# Designing a minibinder for a plant thioredoxin domain

How can a small protein cover a patch of exposed aromatic rings and prolines while also satisfying the backbone groups and charges around it? That is the problem posed by this site on a thioredoxin domain-containing protein from flowering plants (Mesangiospermae).

Target sequence: MEDQELQKNSRVVKVDSEESWNFYVSQAKNQGCPIVAHFTALWCVPSVFMNSFFEDLASIYKDALFVIVDVDEVKELARRLEVKAMPTFLFLKDGNTMDKLVGANPDEIKKRVEGFVQSSRVVHVT

Starting binder, 63 residues: RKISREEFKEILLELFKEFEKKHGKFVFKWDDDDDDEEKKEYNREMNDEFWALLEKRIAEKNQ

Predicted complex (target, then binder):
Amino acid sequence: MEDQELQKNSRVVKVDSEESWNFYVSQAKNQGCPIVAHFTALWCVPSVFMNSFFEDLASIYKDALFVIVDVDEVKELARRLEVKAMPTFLFLKDGNTMDKLVGANPDEIKKRVEGFVQSSRVVHVT
Amino acid sequence: RKISREEFKEILLELFKEFEKKHGKFVFKWDDDDDDEEKKEYNREMNDEFWALLEKRIAEKNQ
């Protein structure tokens, strides 16, 4: 019986408007949750394949919010955040961009995510 | 035979490294200027090269 659809419970959230971006940024800030954002485009084949690695990271680092943004769907957001190449990864905490990684390098994104999430845990709330 | 998900990711990792070595930082150019034909041609050429190498690496794994 082949009723299994490849509809995994993805932990990557799609941002389809500037309004939804603002919602997720605000929600993450209220929860003290860091954000990792993948800016991609459907015509950029290597960026699309980077999603496989991005999904894996999201499944591992459950204390960060992973979002994906199609730059052609939300052009003004991408321009305002100065996204000029694909793929681009932004790292946000408390509504602020803390780091930016440009380029299709799975090992580099893995290292940056690990370091970013760990540093976010070390910040003392007490 | 079927290439496993892990084998496919290994191919992708090697391909990304090869592109970075050959081209420097592996990026595709974007801005909201839809009329920039040089940018579009660059991106198309990079996509075509990536696809060609990916197909080659998949074929080598199936031998």

The binder lays two helices against the target and runs the loop between them along exposed target backbone. All structures and outcomes here are computed rather than measured, with each edit's effect inferred from a predicted interface. Each mutant is made from the current lead and compared with it, beginning with the starting binder.

1. F16->M replaces a ring in the binder's first helix that rests against target P46, M50, A104 and P106. Is the prediction a gain, a loss, or a wash? A wash, so the lead stands. Methionine trades target A104 for F49 and keeps the other partners, suggesting that a long, flexible hydrophobic chain can stand in for the ring in this design.

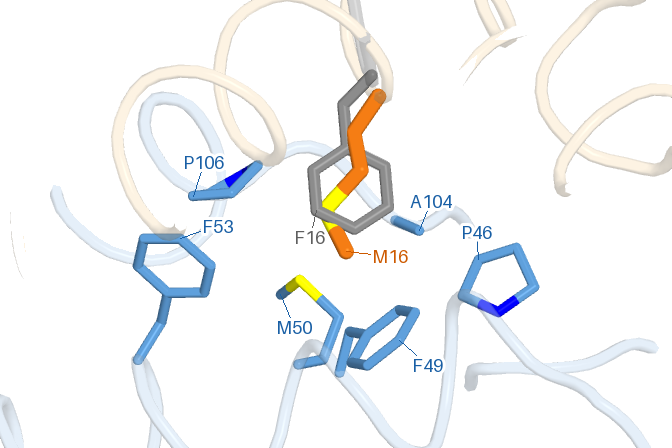
F16->M, with the old side chain gray, the new one orange, and target P46, F49, M50, F53, A104 and P106 blue. Throughout, dashed lines are the polar contacts of just the one model drawn; the discussion ignores those that don't recur across predictions.

2. E20->D shortens a first-helix acid that hydrogen-bonds to target N105. Does it leave predicted affinity intact? Yes, affinity is about the same, and the lead is unchanged. Aspartate makes the same hydrogen bond, so the extra reach of glutamate seems unnecessary.

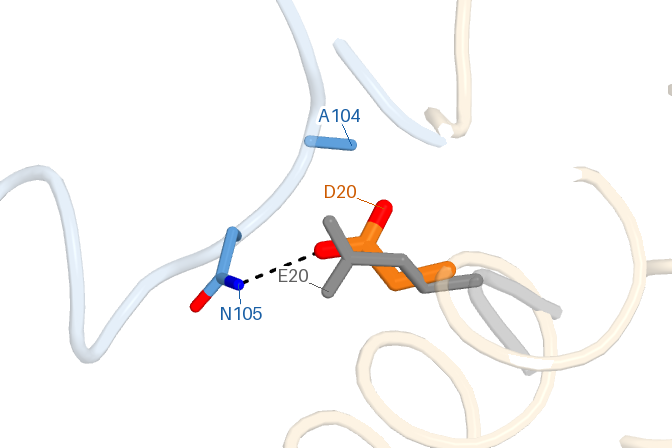
E20->D beside target A104 and N105.

3. K25->H/N43->F changes a loop lysine that grazes target V102 and G103, and a second-helix asparagine that lies against target W43. Is this mutant a predicted improvement over the current lead? No, it is a step backward. No reliable bound arrangement emerges, so contacts cannot explain the loss, and neither edit can be singled out.

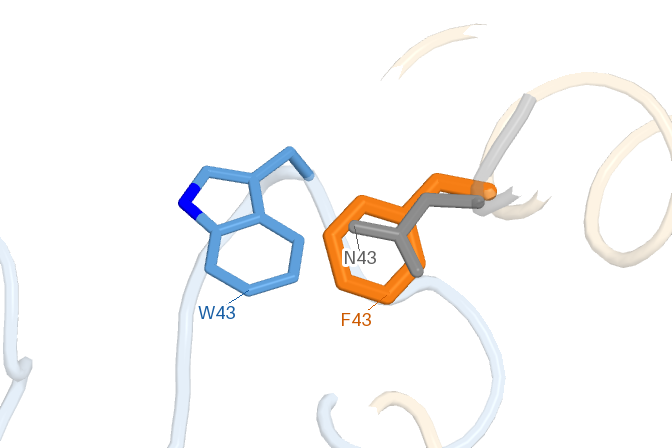
Binder N43->F beside target W43.

4. F28->L alters a loop residue whose ring meets target W43, C44 and P46 and whose backbone pairs with that of target M86. Gain, loss, or wash? A predicted gain, and this mutant becomes the current lead. Leucine keeps all those interactions, although a few contacts elsewhere disappear. A smaller aliphatic group may fit more comfortably, but the contacts alone do not explain the gain.

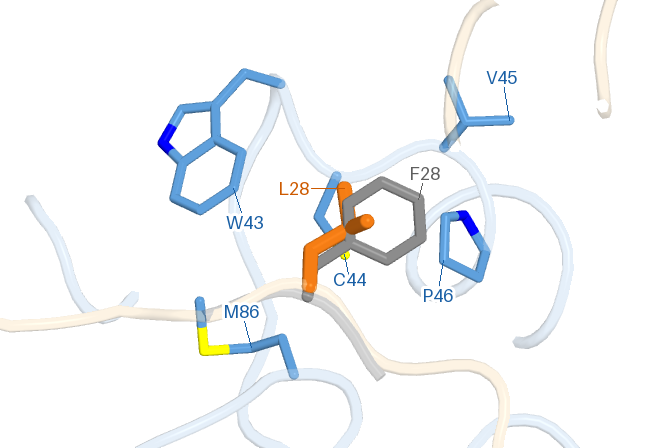
F28->L among target W43, C44, V45, P46 and M86.

5. V27->A/E41->K trims a loop valine touching target A85 and V102, and reverses a second-helix charge that has no steady target partner. Is predicted affinity unchanged? No, it actually increases, and both edits join the lead. Alanine only skims the target, and the lysine finds no steady partner either. Binder L13 regains target F53, while binder W30 loses target V83. The cause is unclear, but the valine's packing appears dispensable.

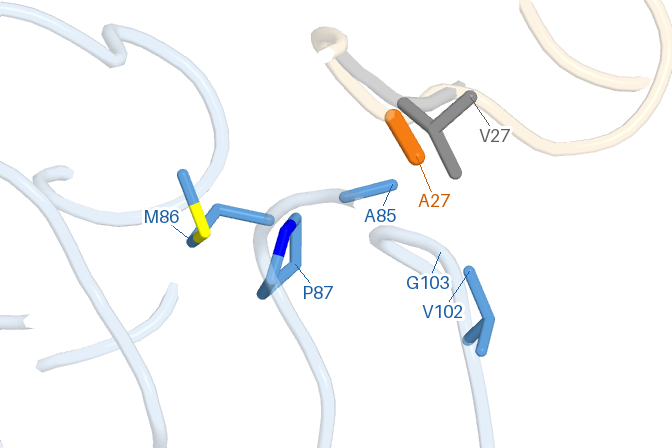
V27->A near target A85, M86, P87, V102 and G103.

6. L28->A/F50->I cuts back the loop leucine on target W43, C44 and P46, and replaces a second-helix ring on target V45 and F49. Does this improve on the current lead? No, predicted binding takes a large step backward. A28 keeps its backbone hydrogen bond but loses target C44 and P46, whereas I50 keeps the ring's partners and adds P46. A gap left by the leucine is a plausible cause, though the edits are not tested separately.

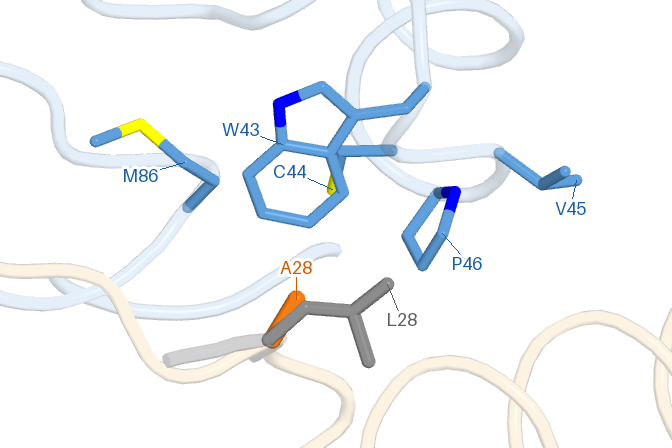
L28->A with target W43, C44, V45, P46 and M86.

7. L13->W/K29->G enlarges a first-helix leucine that contacts target F53 and P106, and removes a loop side chain that brushes target W43, K84 and A85. Gain, loss, or wash? A large predicted loss. The mutant cannot be placed on the target with confidence. Tryptophan may crowd the helix interface, or glycine may loosen the loop, but there are no dependable contacts to support either idea.

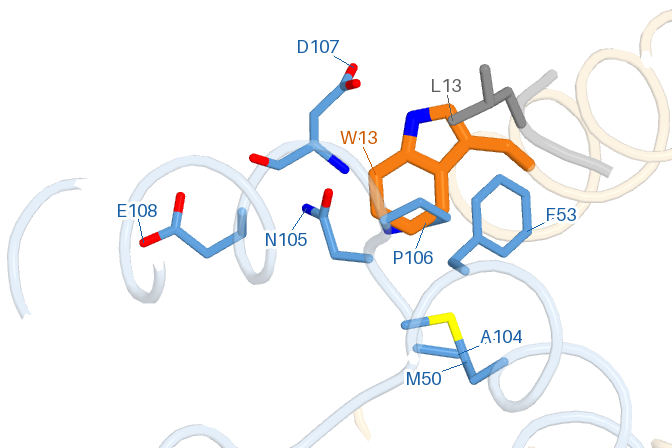
L13->W laid onto the earlier design's pose, near target M50, F53, P106 and D107.

8. N47->H replaces a second-helix asparagine that touches target V45 and hydrogen-bonds to the backbone of target W43 and V45. Does predicted affinity survive intact? No, it drops. Histidine still touches V45 but makes neither hydrogen bond. Its ring probably cannot place polar atoms where the compact amide does.

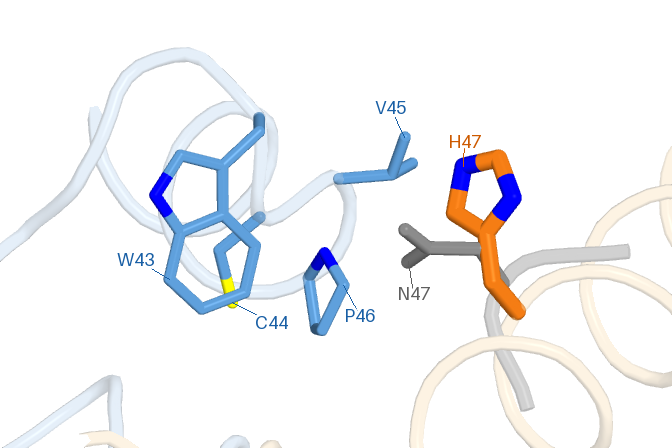
N47->H beside target W43, C44, V45 and P46.

9. F16->N/E20->Y changes the ring that now contacts target P46, F49, M50, A104 and P106, along with the acid bonded to target N105. Is this mutant an improvement? No, it is predicted to bind far more weakly. N16 hydrogen-bonds to the backbone of target A104 but packs only against P106, and Y20 has no steady partner. The new bond probably cannot repay the lost hydrophobic cover and the broken link to N105.

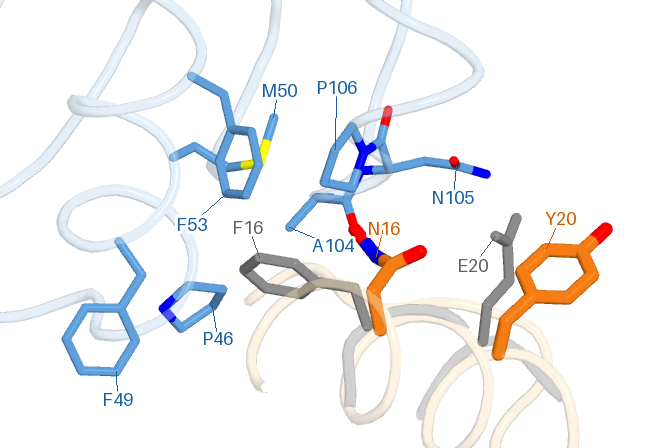
F16->N/E20->Y facing target P46, F49, M50, A104, N105 and P106.

10. F16->M returns, this time in a lead whose ring spans target P46, F49, M50, A104 and P106. Gain, loss, or wash? A predicted loss. Methionine misses target P46, and binder L13 loses target F53, as it also does in the first mutant. There methionine keeps P46, which may explain the difference. An edit that is neutral in one sequence need not be neutral in another.

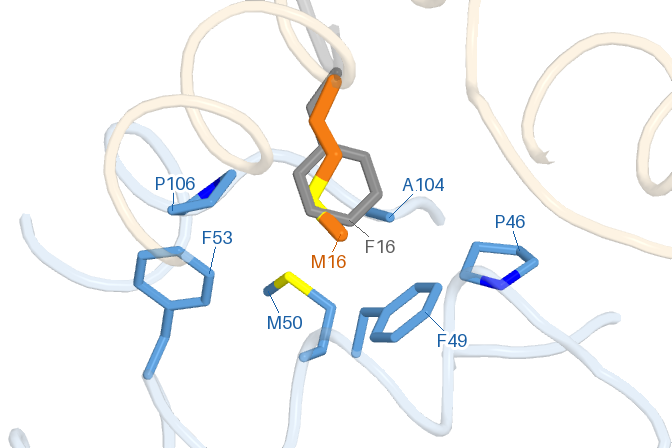
F16->M among target P46, F49, M50, F53, A104 and P106.

11. K9->N/L12->Y edits the first helix, where the lysine lies along target S52 and F53 and forms a salt bridge with D56, and the leucine meets target F49 and F53. Is predicted affinity preserved? No, it falls sharply. N9 keeps only F53. Y12 extends to target M50 and P106, while binder F16 loses P46 and M50 and binder E20 loses its hydrogen bond. Both the missing salt bridge and crowding by tyrosine may contribute.

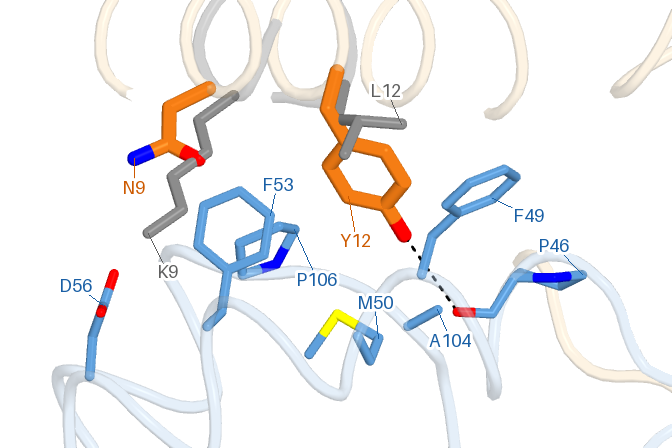
K9->N/L12->Y with target P46, F49, M50, F53, D56 and P106.

12. F16->I/D32->E swaps the ring covering the target patch around P46, M50 and P106 for a branched chain, and lengthens a loop acid paired with target R79. Does this mutant beat the current lead? No, it is a predicted step backward. I16 reaches only P106, while E32 keeps the salt bridge and settles against target K75 and R79. Lost coverage at position 16 looks the likelier cause.

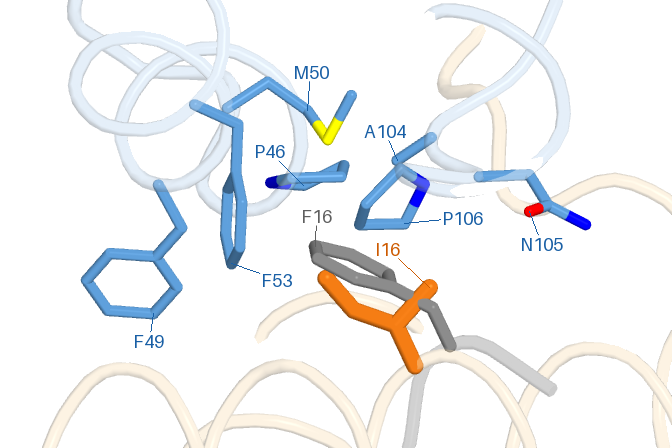
F16->I facing target P46, F49, M50, A104 and P106.

13. L13->M/D32->E combines the same edit to the acid paired with target R79 and a change to the leucine on target F53 and P106. Gain, loss, or wash? A predicted gain, and both edits enter the lead. M13 keeps the leucine's partners, and E32 retains the salt bridge while adding a backbone hydrogen bond with target K75. Binder W30 trades packing against target W43 for K84. Methionine's flexibility, glutamate's reach, or both may help.

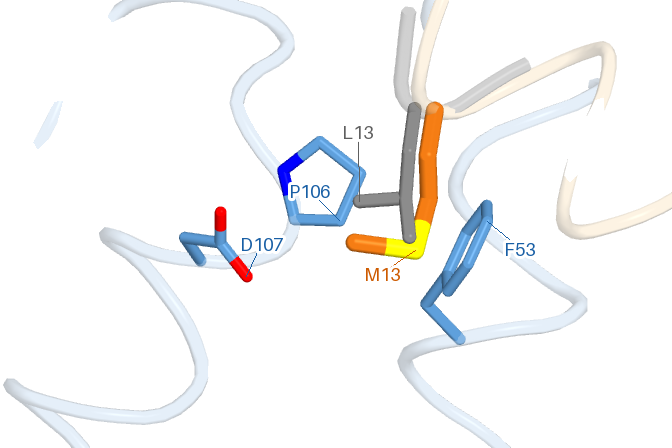
L13->M beside target F53, P106 and D107.

14. K9->L/L12->I replaces the lysine that touches target F53 and pairs with D56, and reshapes the leucine on target F49 and F53. Does it leave predicted affinity intact? No, affinity drops. L9 merely grazes target S52, and I12 retains only F49. Losing the salt bridge and both residues' hold on F53 is the likely cost.

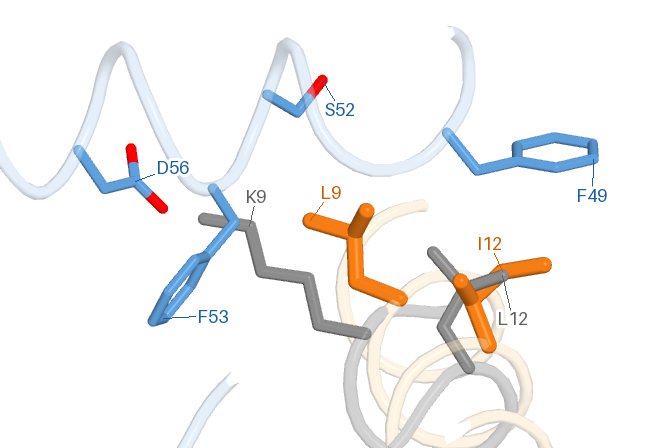
K9->L/L12->I near target F49, S52, F53 and D56.

15. L12->I/W30->L again alters the leucine on target F49 and F53. It also shrinks a loop tryptophan that contacts target V71, K75, A78, K84 and M86, hydrogen-bonds to D72 and pairs backbones with K84. Is this an improvement? No, predicted binding is on par, and the lead stays. I12 keeps both partners, hinting that the lysine edit drives the previous mutant's loss. L30 retains only K84 and M86, including the backbone bond, which may matter more than the ring's wider reach.

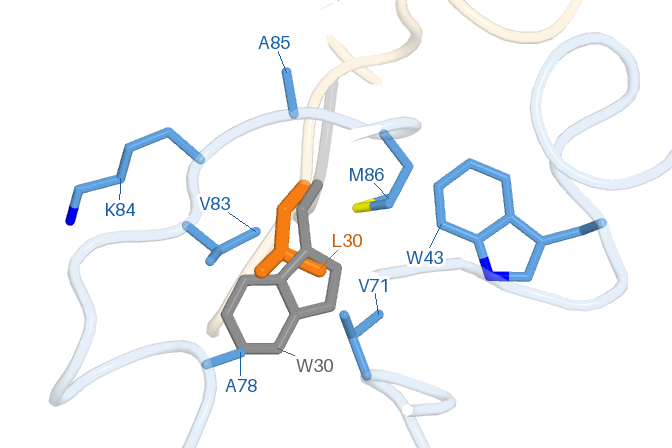
W30->L among target W43, V71, A78, V83, K84, A85 and M86.

16. K29->P replaces a loop lysine in light contact with target W43, K84 and A85. Gain, loss, or wash? A predicted loss. Proline brushes the same residues, but binder W30 shifts its packing from target K84 to W43, and binder E32 comes near the like charge of target E76. Proline's restricted backbone may distort the surrounding loop.

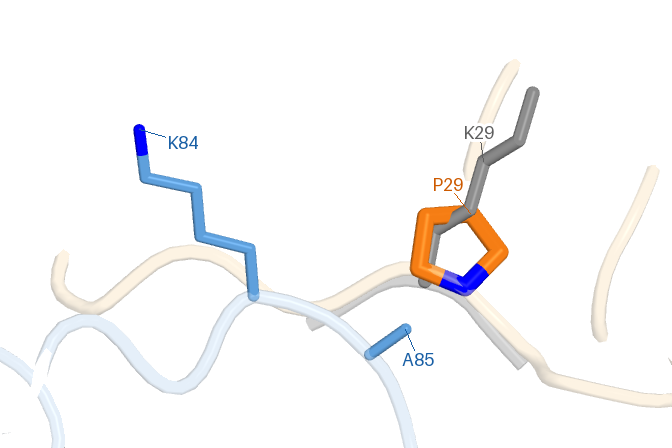
K29->P beside target K84 and A85.

The best design overall is mutant 13, which carries L13->M/V27->A/F28->L/D32->E/E41->K. It is predicted to bind far better than the starting binder, and its interface is modelled with confidence.

Final sequence: RKISREEFKEILMELFKEFEKKHGKFALKWDEDDDDEEKKKYNREMNDEFWALLEKRIAEKNQ

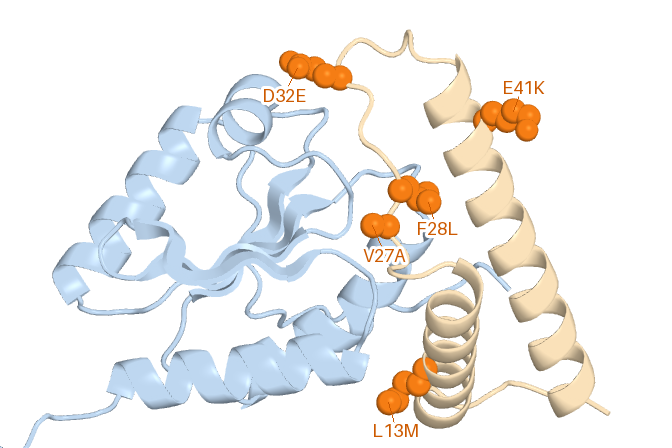
The whole final complex, with the target pale blue, the binder pale orange, and side chains that differ from the start as orange spheres.

On the binder's first helix, the predictions favor hydrophobic cover for target P46, F49, M50, F53 and P106, supplied by binder F8, L12, M13 and F16. Phenylalanine is the most dependable choice at 16, and position 12 appears to accept leucine or isoleucine. At the edges, they favor keeping binder K9 opposite target D56, and either acid at 20 opposite target N105.

In the loop, they favor backbone pairing from binder positions 26, 28 and 30 to target A104, M86 and K84, respectively. Leucine is preferred to phenylalanine at 28, while 27 can be small and 30 appears to accept tryptophan or leucine. An acid at 32 complements target R79. On the second helix, the amide of binder N47 suits the target backbone, while binder F50, W51 and L54 together cover target V45 and F49.

The predictions disfavor proline at 29 and histidine at 47. With less certainty, because the edits come in pairs, they also argue against large aromatic side chains at 12 or 13, asparagine or isoleucine at 16, alanine at 28, and removing the positive charge at 9.